The binder covers a largely helical face of its target, a bacterial protein of the carboxymuconolactone decarboxylase family. Aromatic rings, methionines and a proline make much of this surface hydrophobic, while polar side chains and exposed backbone offer hydrogen bonds.

The target sequence is: MNDQQDSGTGTGGWTGGQRAFGDFAPGLAHYTDRVLFDEVWERPGLAKRDRSLITVAALLAGGNIEQLRFHLAFARDNGATEQELIEAITHLAFYAGWPKAMSAMAMAKEVFAAGDGE

The starting design, a 93-residue minibinder, is: SVDWLAEFQSEFGPLYDDVDDFLRELLMEVMKELEANPEDFDVEEVKNDILEKIQNEFPDITPEQIELLSEFIEFALEFMKEMVEEAYEEAHH

In silico complex, binder last:
């Protein structure tokens, strides 16, 4: 998963799908950018912060640890604090399992440390 | 970073779910003990107690599986200790 949105070179809207999959899977890139991020994530019935927490929970429970790298950072962009994310992972250890949660915790440590340096 | 899930799935294979379930039960009880007396919590002693219980529950466990469990449990207990010590100090000044 790449960046959220171009800031100075194109029209508005999400471009991460195009950058990641555009040449190989243009249909997937289109649905990712135009439907998932531009529409579903922007629906008013649930705040982006809450959507991020649910997304992190779903990825953790499913064992999709690599995708957590993007979504832990994206959750911070959407207003979840690092401490809240650590609390969420701790909570999920008791529901989703400890190896999954501790993999997520190790990933969070890397993501949060990288953000400190930038 | 350490991918604990991948290492557990590789080392335990078909036993992964059973080991995961048992760990969850054990660590739930540890969290209760830690919250009650965070200053008396010794990571090494608790880790060894957990490993002993696991060996009793899974008597065919290999040295490689024990080594992974030891590293993993130490990581988890240190993290739990840090979180609970912060909450305990806020509640008691």
């Amino acid at each position: 998963m790449n960046d959220q949105q171009d800031s100075g070179t194109g029209t508005g809207g999400w471009t991460g799908g195009q950058r990641a999959f555009g040449d190989f899977a243009p249909g997937l890139a289109h649905y990712t950018d135009r439907v998932l991020f531009d529409e579903v994530w922007e629906r008013p019935g649930l705040a982006k912060r809450d959507r991020s927490l649910i997304t992190v929970a779903a990825l953790l429970a499913g064992g999709n640890i690599e995708q957590l790298r993007f979504h832990l950072a994206f959750a911070r962009d959407n207003g979840a604090t690092e401490q809240e994310l650590i609390e969420a992972i701790t909570h999920l250890a008791f529901y989703a399992g400890w190896p999954k949660a501790m993999s997520a915790m190790a990933m969070a440590k890397e993501v949060f440390a990288a953000g400190d340096g930038e | 970073s350490v991918d604990w899930l991948a290492e557990f799935q590789s080392e335990f294979g078909p036993l992964y779910d059973d080991v995961d379930d048992f760990l969850r039960e054990l660590l739930m009880e540890v969290m209760k003990e830690l919250e009650a007396n965070p200053e008396d919590f010794d990571v090494e002693e608790v880790k060894n107690d957990i490993l002993e219980k696991i060996q009793n529950e899974f008597p065919d466990i290999t040295p490689e599986q024990i080594e992974l469990l030891s590293e993993f449990i130490e990581f988890a207990l240190e993290f739990m200790k840090e979180m609970v010590e912060e909450a305990y100090e806020e509640a008691h000044h």

All structures and outcomes here are computed by a structural model and, however plausible, remain untested by experiment. Each variant is built from and compared with the parent, the best design so far. Mutations are always in the binder, and the residues they contact belong to the target.

The first variant combines D3Q and A76Y. Asp3, in the binder's opening loop, grazes target Ser103, while Ala76 in helix 4 sits against Trp98 and Met102. The interaction is predicted to be greatly weakened. No reliable complex emerges, perhaps because a tyrosine ring cannot fit where a methyl group lay, and the starting design remains the parent.

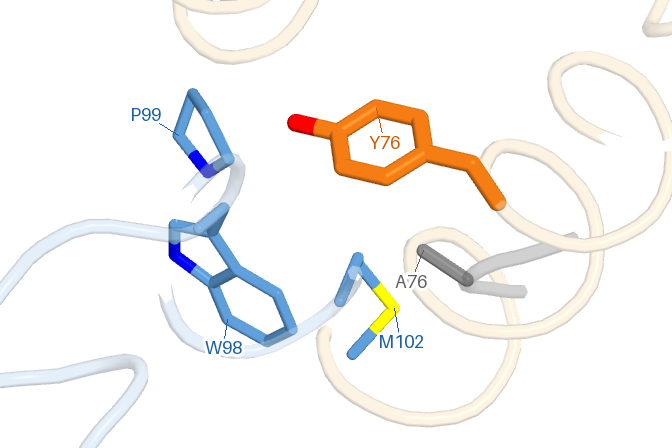
A76Y beside target Trp98, Pro99 and Met102, with the old side chain gray, the new one orange and target residues blue. In every panel, a dashed line is a polar contact in that particular model; the text goes by what most predictions agree on, which may be fewer bonds.

S1K, L5V and F72Y come next. Ser1 touches target Ala106 and hydrogen-bonds to Glu110; Leu5 meets Gly63 and Lys100, with a backbone hydrogen bond to Ser103; Phe72 lies against Trp98, Pro99 and Met102. In the model, this set severely hinders binding. The binder finds no settled position. A hydroxyl at 72 could be costly among nonpolar neighbours, but any of the mutations might be responsible.

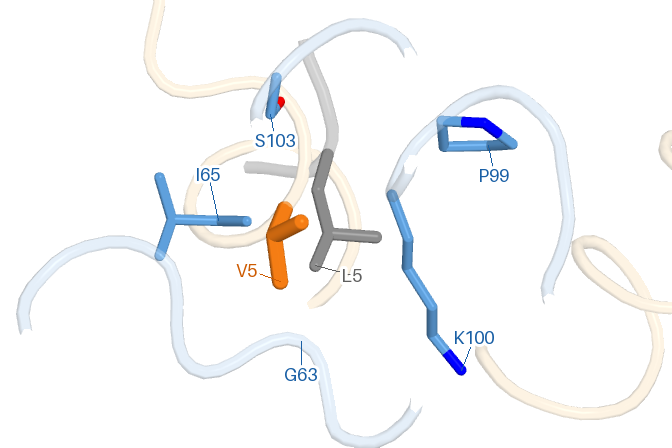
L5V with target Gly63, Ile65, Pro99, Lys100 and Ser103.

L27M alters a helix 2 residue resting on target Trp98, and E86A alters one with no lasting target contact. This mutant is expected to bind more avidly than the parent. Met27 still meets Trp98, and its flexible, sulfur-containing chain may fit the indole better than branched leucine does. Ala86 makes no steady contact but could stabilize helix 4. Both mutations are carried forward.

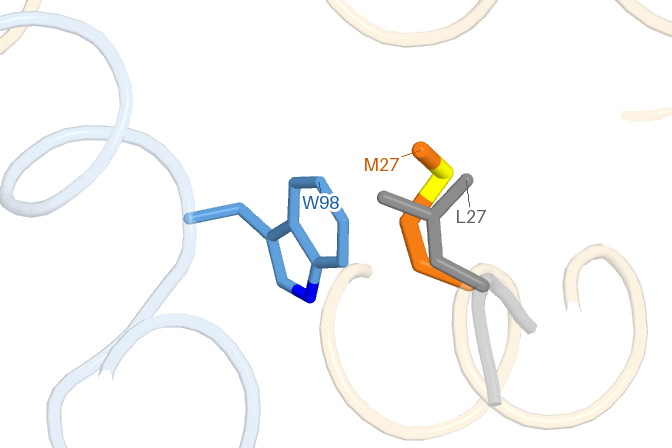
L27M beside target Trp98.

W4Y is paired with the reversion M27L. Trp4 in helix 1 covers target Met102 and Ser103, and Met27 adjoins Trp98. The modelled interaction is much weaker. Tyr4 keeps Met102 and a backbone hydrogen bond to Ser103 but no longer packs against that serine, while Leu27 still reaches Trp98. The smaller ring and the loss of methionine may both contribute, and the parent stands.

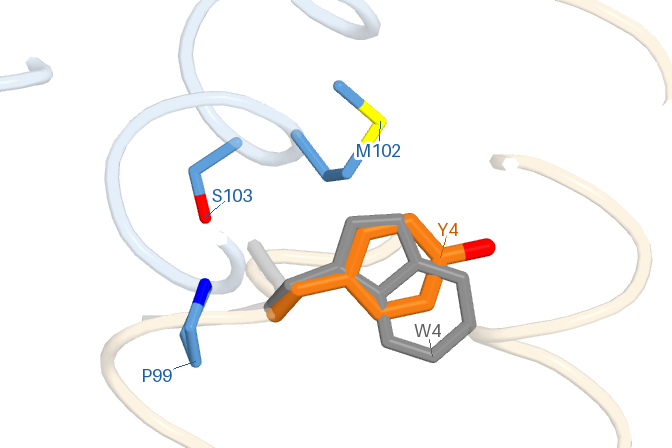
W4Y with target Pro99, Met102 and Ser103.

The next variant carries R24H and F79L. Arg24 in helix 2 lies along target Phe94 and Trp98 and hydrogen-bonds to the Tyr95 backbone; Phe79 in helix 4 spans Ile86, Thr90, Met102 and Met105. The pair is predicted to hinder binding. His24 retains only Phe94, Leu79 only Met105, and binder Ala76 loses Trp98. Reduced coverage of the hydrophobic face is a plausible cause.

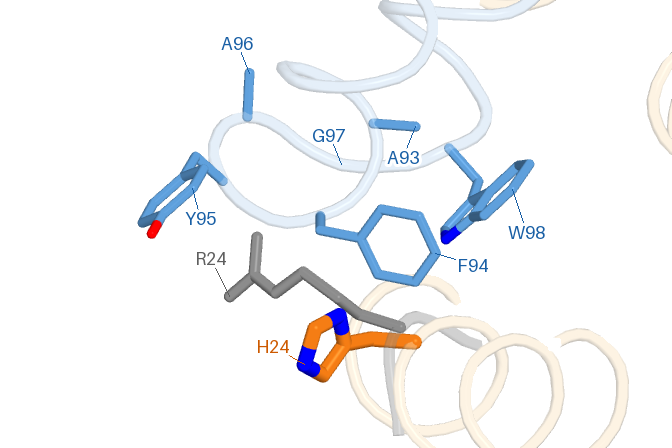
R24H beside the target segment from Ala93 to Trp98.

R24Q and F79W replace the same arginine on the target's aromatic rings and the same broadly contacting phenylalanine. According to the model, this mutant should bind less avidly than the parent. Gln24 keeps Phe94 and Trp98 without the hydrogen bond, and binder Asp20 gains Gly97. Trp79 reaches only Met105, suggesting that extra bulk here does not buy extra packing. Neither pair at these positions is kept.

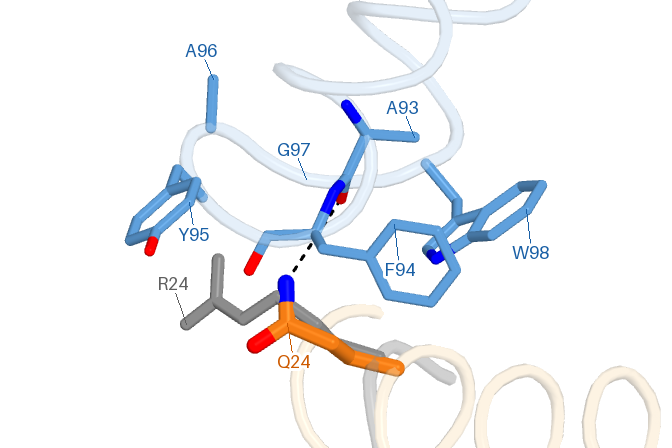
R24Q beside the target segment from Ala93 to Trp98.

Y16R, D20Y and F72Q surround target Trp98 and Pro99. Tyr16 rests on the proline, Asp20 hydrogen-bonds to the tryptophan's backbone, and Phe72 touches both residues and Met102. The predicted interaction is sharply weakened. No dependable binding mode remains. Rings often pack well against proline, so removing these may be costly, as may losing the aspartate.

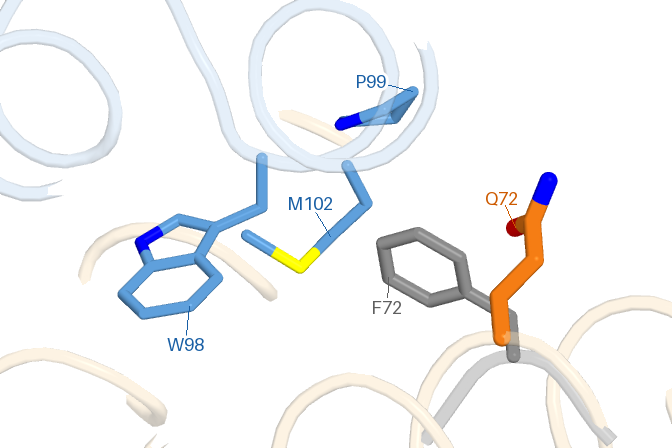
F72Q laid onto the parent's pose, with target Trp98, Pro99 and Met102.

M28A and M83T shorten binder Met28, which touches target Phe94, and Met83, which touches Ile86 and Thr90. The pair is computed to be roughly binding-neutral. Ala28 still meets Phe94, whereas Thr83 only skims Ile86, Glu87 and Thr90. Neither long side chain appears essential, but with no gain the parent is retained.

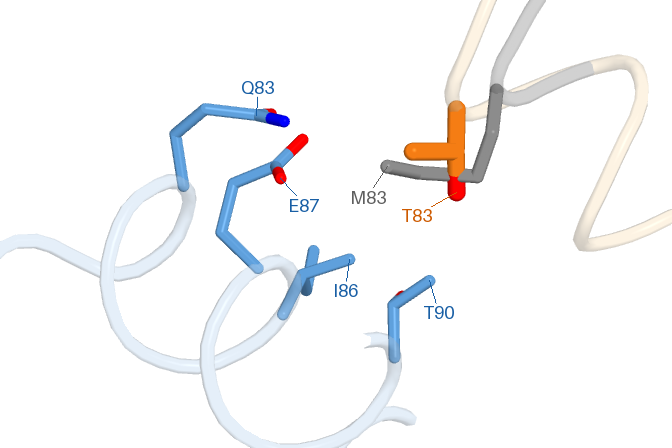
Binder mutation M83T with target Gln83, Ile86, Glu87 and Thr90.

L5N and M83V follow. Leu5 lies by target Gly63 and Lys100, and Met83 by Ile86 and Thr90. The mutant is predicted to bind more avidly than the parent. Asn5 exchanges Gly63 for Pro99, keeping Lys100 and the backbone bond to Ser103, while Val83 only brushes the target. A small amide may suit this partly polar site, although the valine could share the credit. This variant becomes the parent.

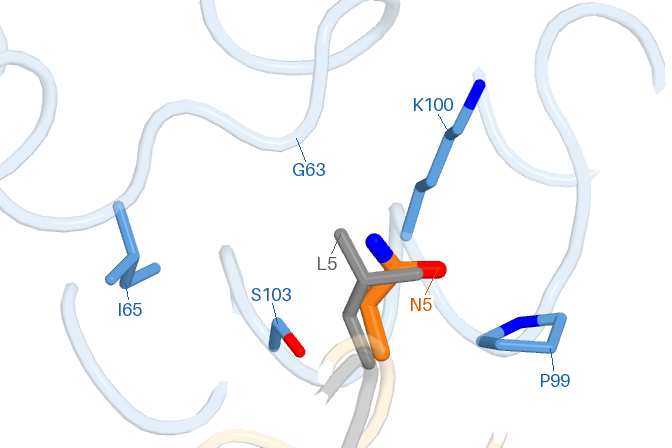
L5N with target Gly63, Ile65, Pro99, Lys100 and Ser103.

R24V removes the arginine that engages target Phe94, Tyr95 and Trp98, and E82Q neutralizes a glutamate without a steady partner. The modelled interaction is essentially preserved. Val24 touches only Phe94, Gln82 remains unengaged, and binder Asp20 gains Gly97 and Pro99, which may compensate. The arginine's hydrogen bond thus seems dispensable in this setting. The parent is unchanged.

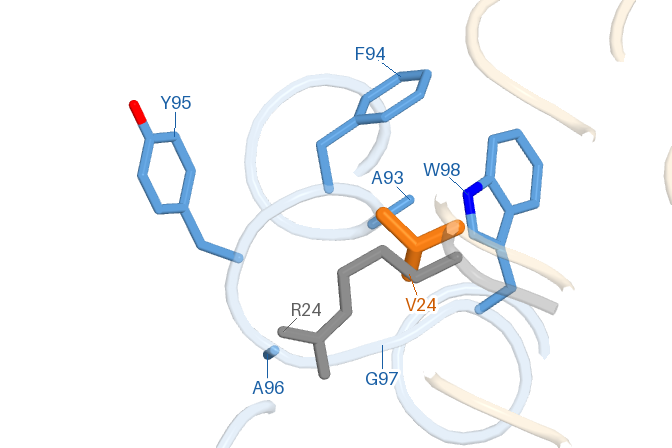
R24V beside the target segment from Ala93 to Trp98.

R24K keeps the positive charge beside target Phe94 and Trp98, while F72W enlarges the ring against Trp98, Pro99 and Met102. Together they are predicted to hinder binding severely. Lys24 loses Phe94 and the hydrogen bond, Trp72 loses Pro99, and binder Ser1 leaves Ala106; new contacts from binder Asp20 and Phe75 do not compensate. Since valine is tolerated at 24, suspicion falls on the larger ring, though lysine's loss of Phe94 may also matter.

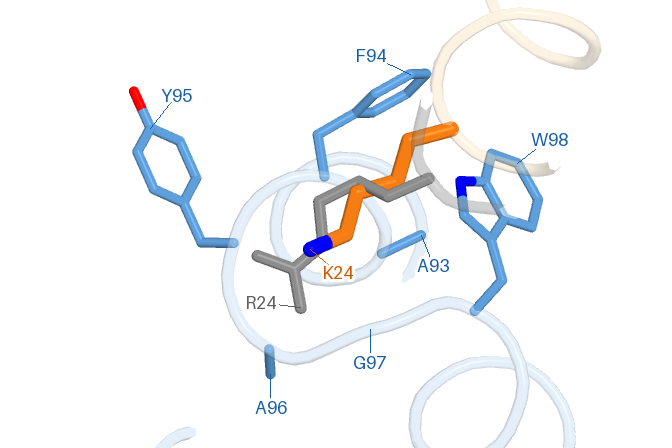
R24K beside the target segment from Ala93 to Trp98.

V2A and F75Y act near target Ala106. Val2 lightly touches it and Ser103, and Phe75 lies against it and Met102. In the model, this mutant binds about as well as the parent. Ala2 grazes only Ala106, Tyr75 keeps only Met102, and binder Ser1 shifts its packing from Ala106 to Glu110. Position 75 apparently has room for a hydroxyl, but neither mutation is adopted.

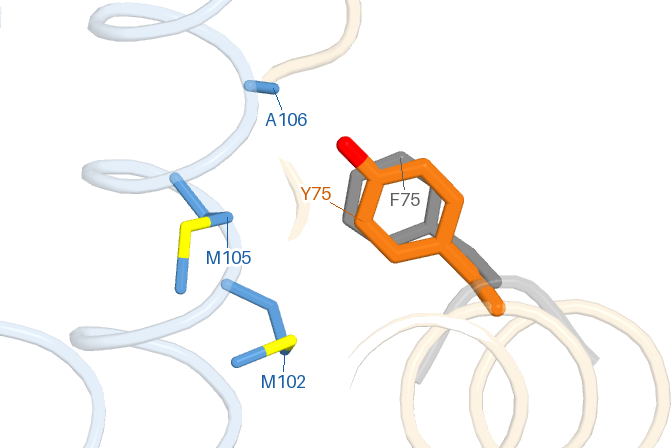
F75Y with target Met102, Met105 and Ala106.

Another variant combines N5L, F8L and A76V. Asn5 contacts target Pro99 and Lys100, Phe8 rests on Pro99, and Ala76 on Trp98 and Met102. The interaction is predicted to weaken. The new residues keep these partners and Leu5 regains Gly63, but binder Ser1 and Phe75 both lose Ala106. The contacts explain little, although valine might wedge helix 4 outward.

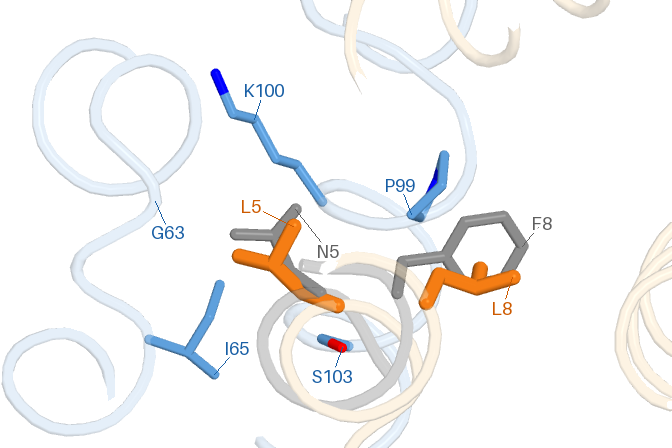
N5L and F8L with target Gly63, Ile65, Pro99, Lys100 and Ser103.

W4L, D20N and F75H alter the tryptophan on target Met102 and Ser103, the aspartate bonded to the Trp98 backbone, and the phenylalanine on Met102 and Ala106. The set hinders predicted binding. Leu4 keeps only its backbone bond, His75 scarcely reaches Met102, and Asn20 bonds to the Ala96 backbone instead. Binder Tyr16 and Arg24 gain some packing, but Ser1 and Arg24 lose their hydrogen bonds. Uncovering Met102 is a likely cost.

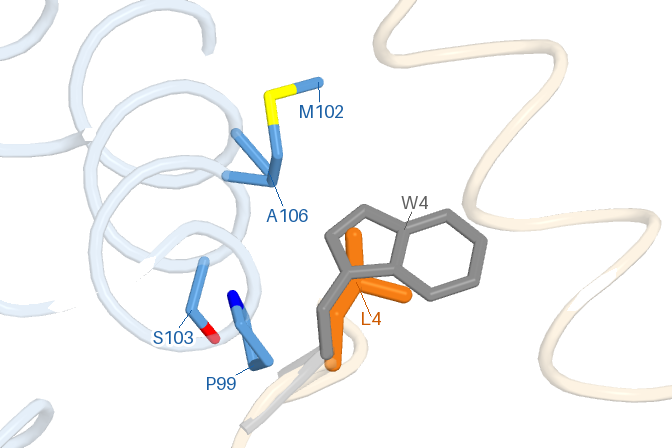
W4L with target Pro99, Met102, Ser103 and Ala106.

F75H returns with D3T and Y16D. In this parent, Asp3 touches target Ile65 and hydrogen-bonds to Ser103, Tyr16 covers Pro99, and Phe75 meets Met102 and Ala106. The mutant is expected to bind far less avidly. The model cannot place it reliably. Because an earlier His75 variant still docks, the changes at 3 and 16 probably add to the damage, perhaps by setting a charge against the proline.

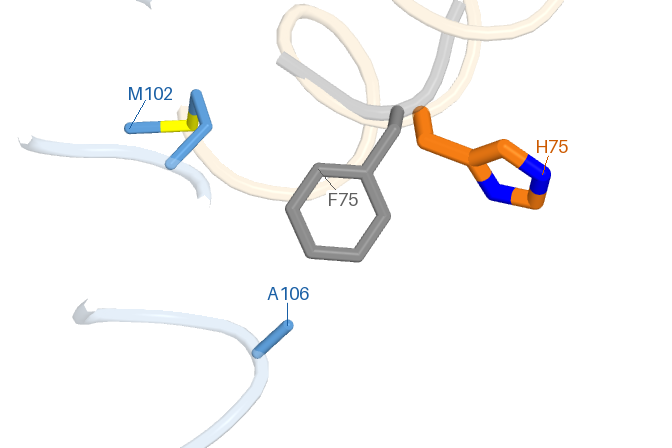
F75H laid onto the parent's pose, with target Met102 and Ala106.

F8H makes the ring on target Pro99 more polar, and A76L enlarges the alanine facing Trp98 and Met102. The computed interaction is greatly weakened. No well-defined complex forms. Tyrosine, valine and leucine at 76 have all appeared in poorer variants, which suggests a tight space, though none is tested alone. The parent stays.

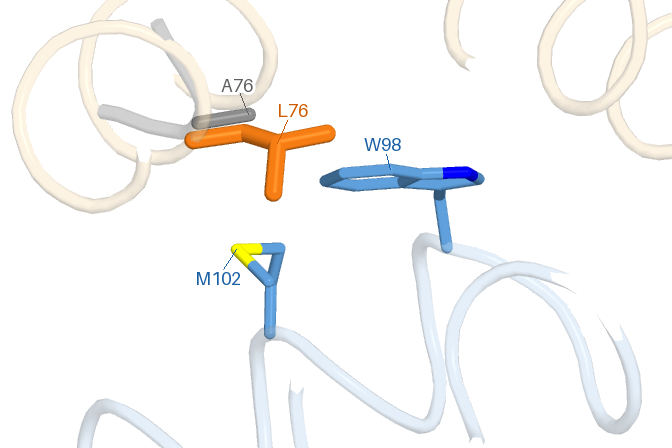
A76L laid onto the parent's pose, with target Trp98 and Met102.

E7K and E52S change binder residues with no steady target contact, and F79Q replaces a ring that in this parent touches only target Met105. The combination is predicted to help binding. Gln79 reaches Met102, Met105 and Lys109, binder Glu82 forms a salt bridge with Lys109, and Ser1 packs closer to Glu110. A slender chain with a polar tip may suit this boundary between methionines and lysine. Lys7 and Ser52 make no steady contact but could act through overall charge. All three are carried forward.

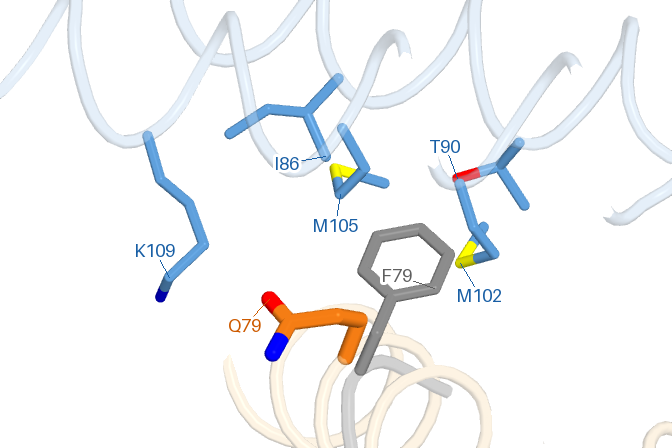
F79Q with target Ile86, Thr90, Met102, Met105 and Lys109.

S1K, R24D and Q79L are then combined. Ser1 engages target Ala106 and Glu110; Arg24 engages Phe94, Tyr95 and Trp98; Gln79 engages Met102, Met105 and Lys109. The model suggests less avid binding than the parent's. Lys1 has no steady partner, Asp24 keeps only Phe94, and Leu79 meets Met105 and Ala106 but not Lys109. Binder Val2 and Trp4 gain contacts, while Asp3 and Asn5 lose their hydrogen bonds to Ser103. The disturbed N terminus may explain part of the decline.

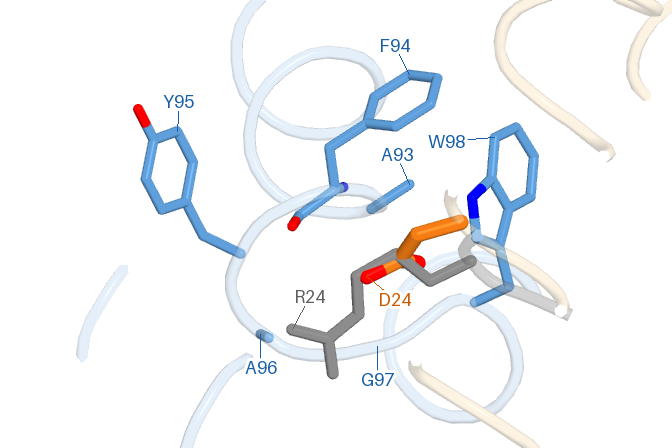
R24D beside the target segment from Ala93 to Trp98.

L23K and M80E introduce charges at Leu23, which grazes target Trp98, and Met80, which lies against Thr90 and Trp98. The interaction is predicted to be drastically weakened. No trustworthy arrangement is found. Burying charges beside the indole would be costly, and the substitutions might also disturb the binder's own core.

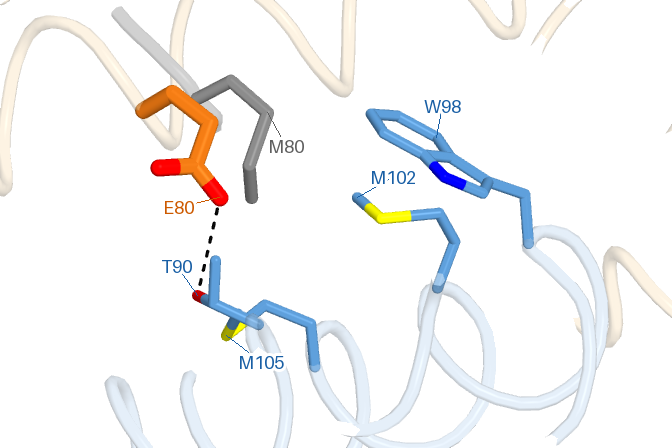
M80E with target Thr90, Trp98, Met102 and Met105.

The best design overall carries L5N, E7K, L27M, E52S, F79Q, M83V and E86A. Its interface is modelled with confidence, and its predicted binding is far better than that of the starting design.

Its sequence is: SVDWNAKFQSEFGPLYDDVDDFLRELMMEVMKELEANPEDFDVEEVKNDILSKIQNEFPDITPEQIELLSEFIEFALEQMKEVVEAAYEEAHH

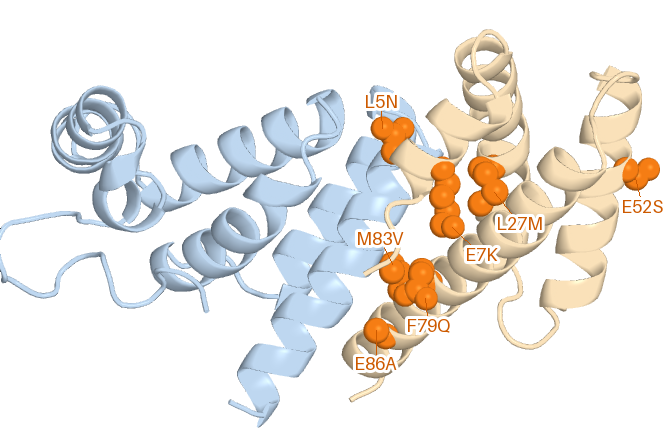
The whole final complex, with the target pale blue, the binder pale orange and side chains that differ from the start as orange spheres.

The predictions favor a close, nonpolar fit around target Trp98, Pro99 and Met102, though mutations made in groups leave individual assignments tentative. The binder supplies tryptophan at 4, phenylalanine at 8 and 72, tyrosine at 16, either phenylalanine or tyrosine at 75, methionine at 27 and 80, and a small alanine at 76. Target Phe94 is covered by binder residues 24, 28 and 31, where valine at 24 and alanine at 28 each appear adequate.

Around this patch, the predictions favor polar residues: Ser1 by target Glu110, Asp3 and Asn5 by Ser103, Asp20 at the Trp98 backbone, and Gln79 and Glu82 by Lys109. Binder position 83 can be short. The changes to avoid are added bulk at 76, a larger or more polar side chain at 72, loss of the rings at 4, 8 and 16, lysine at 1, and new charges at 23 and 80 beside the target's tryptophan.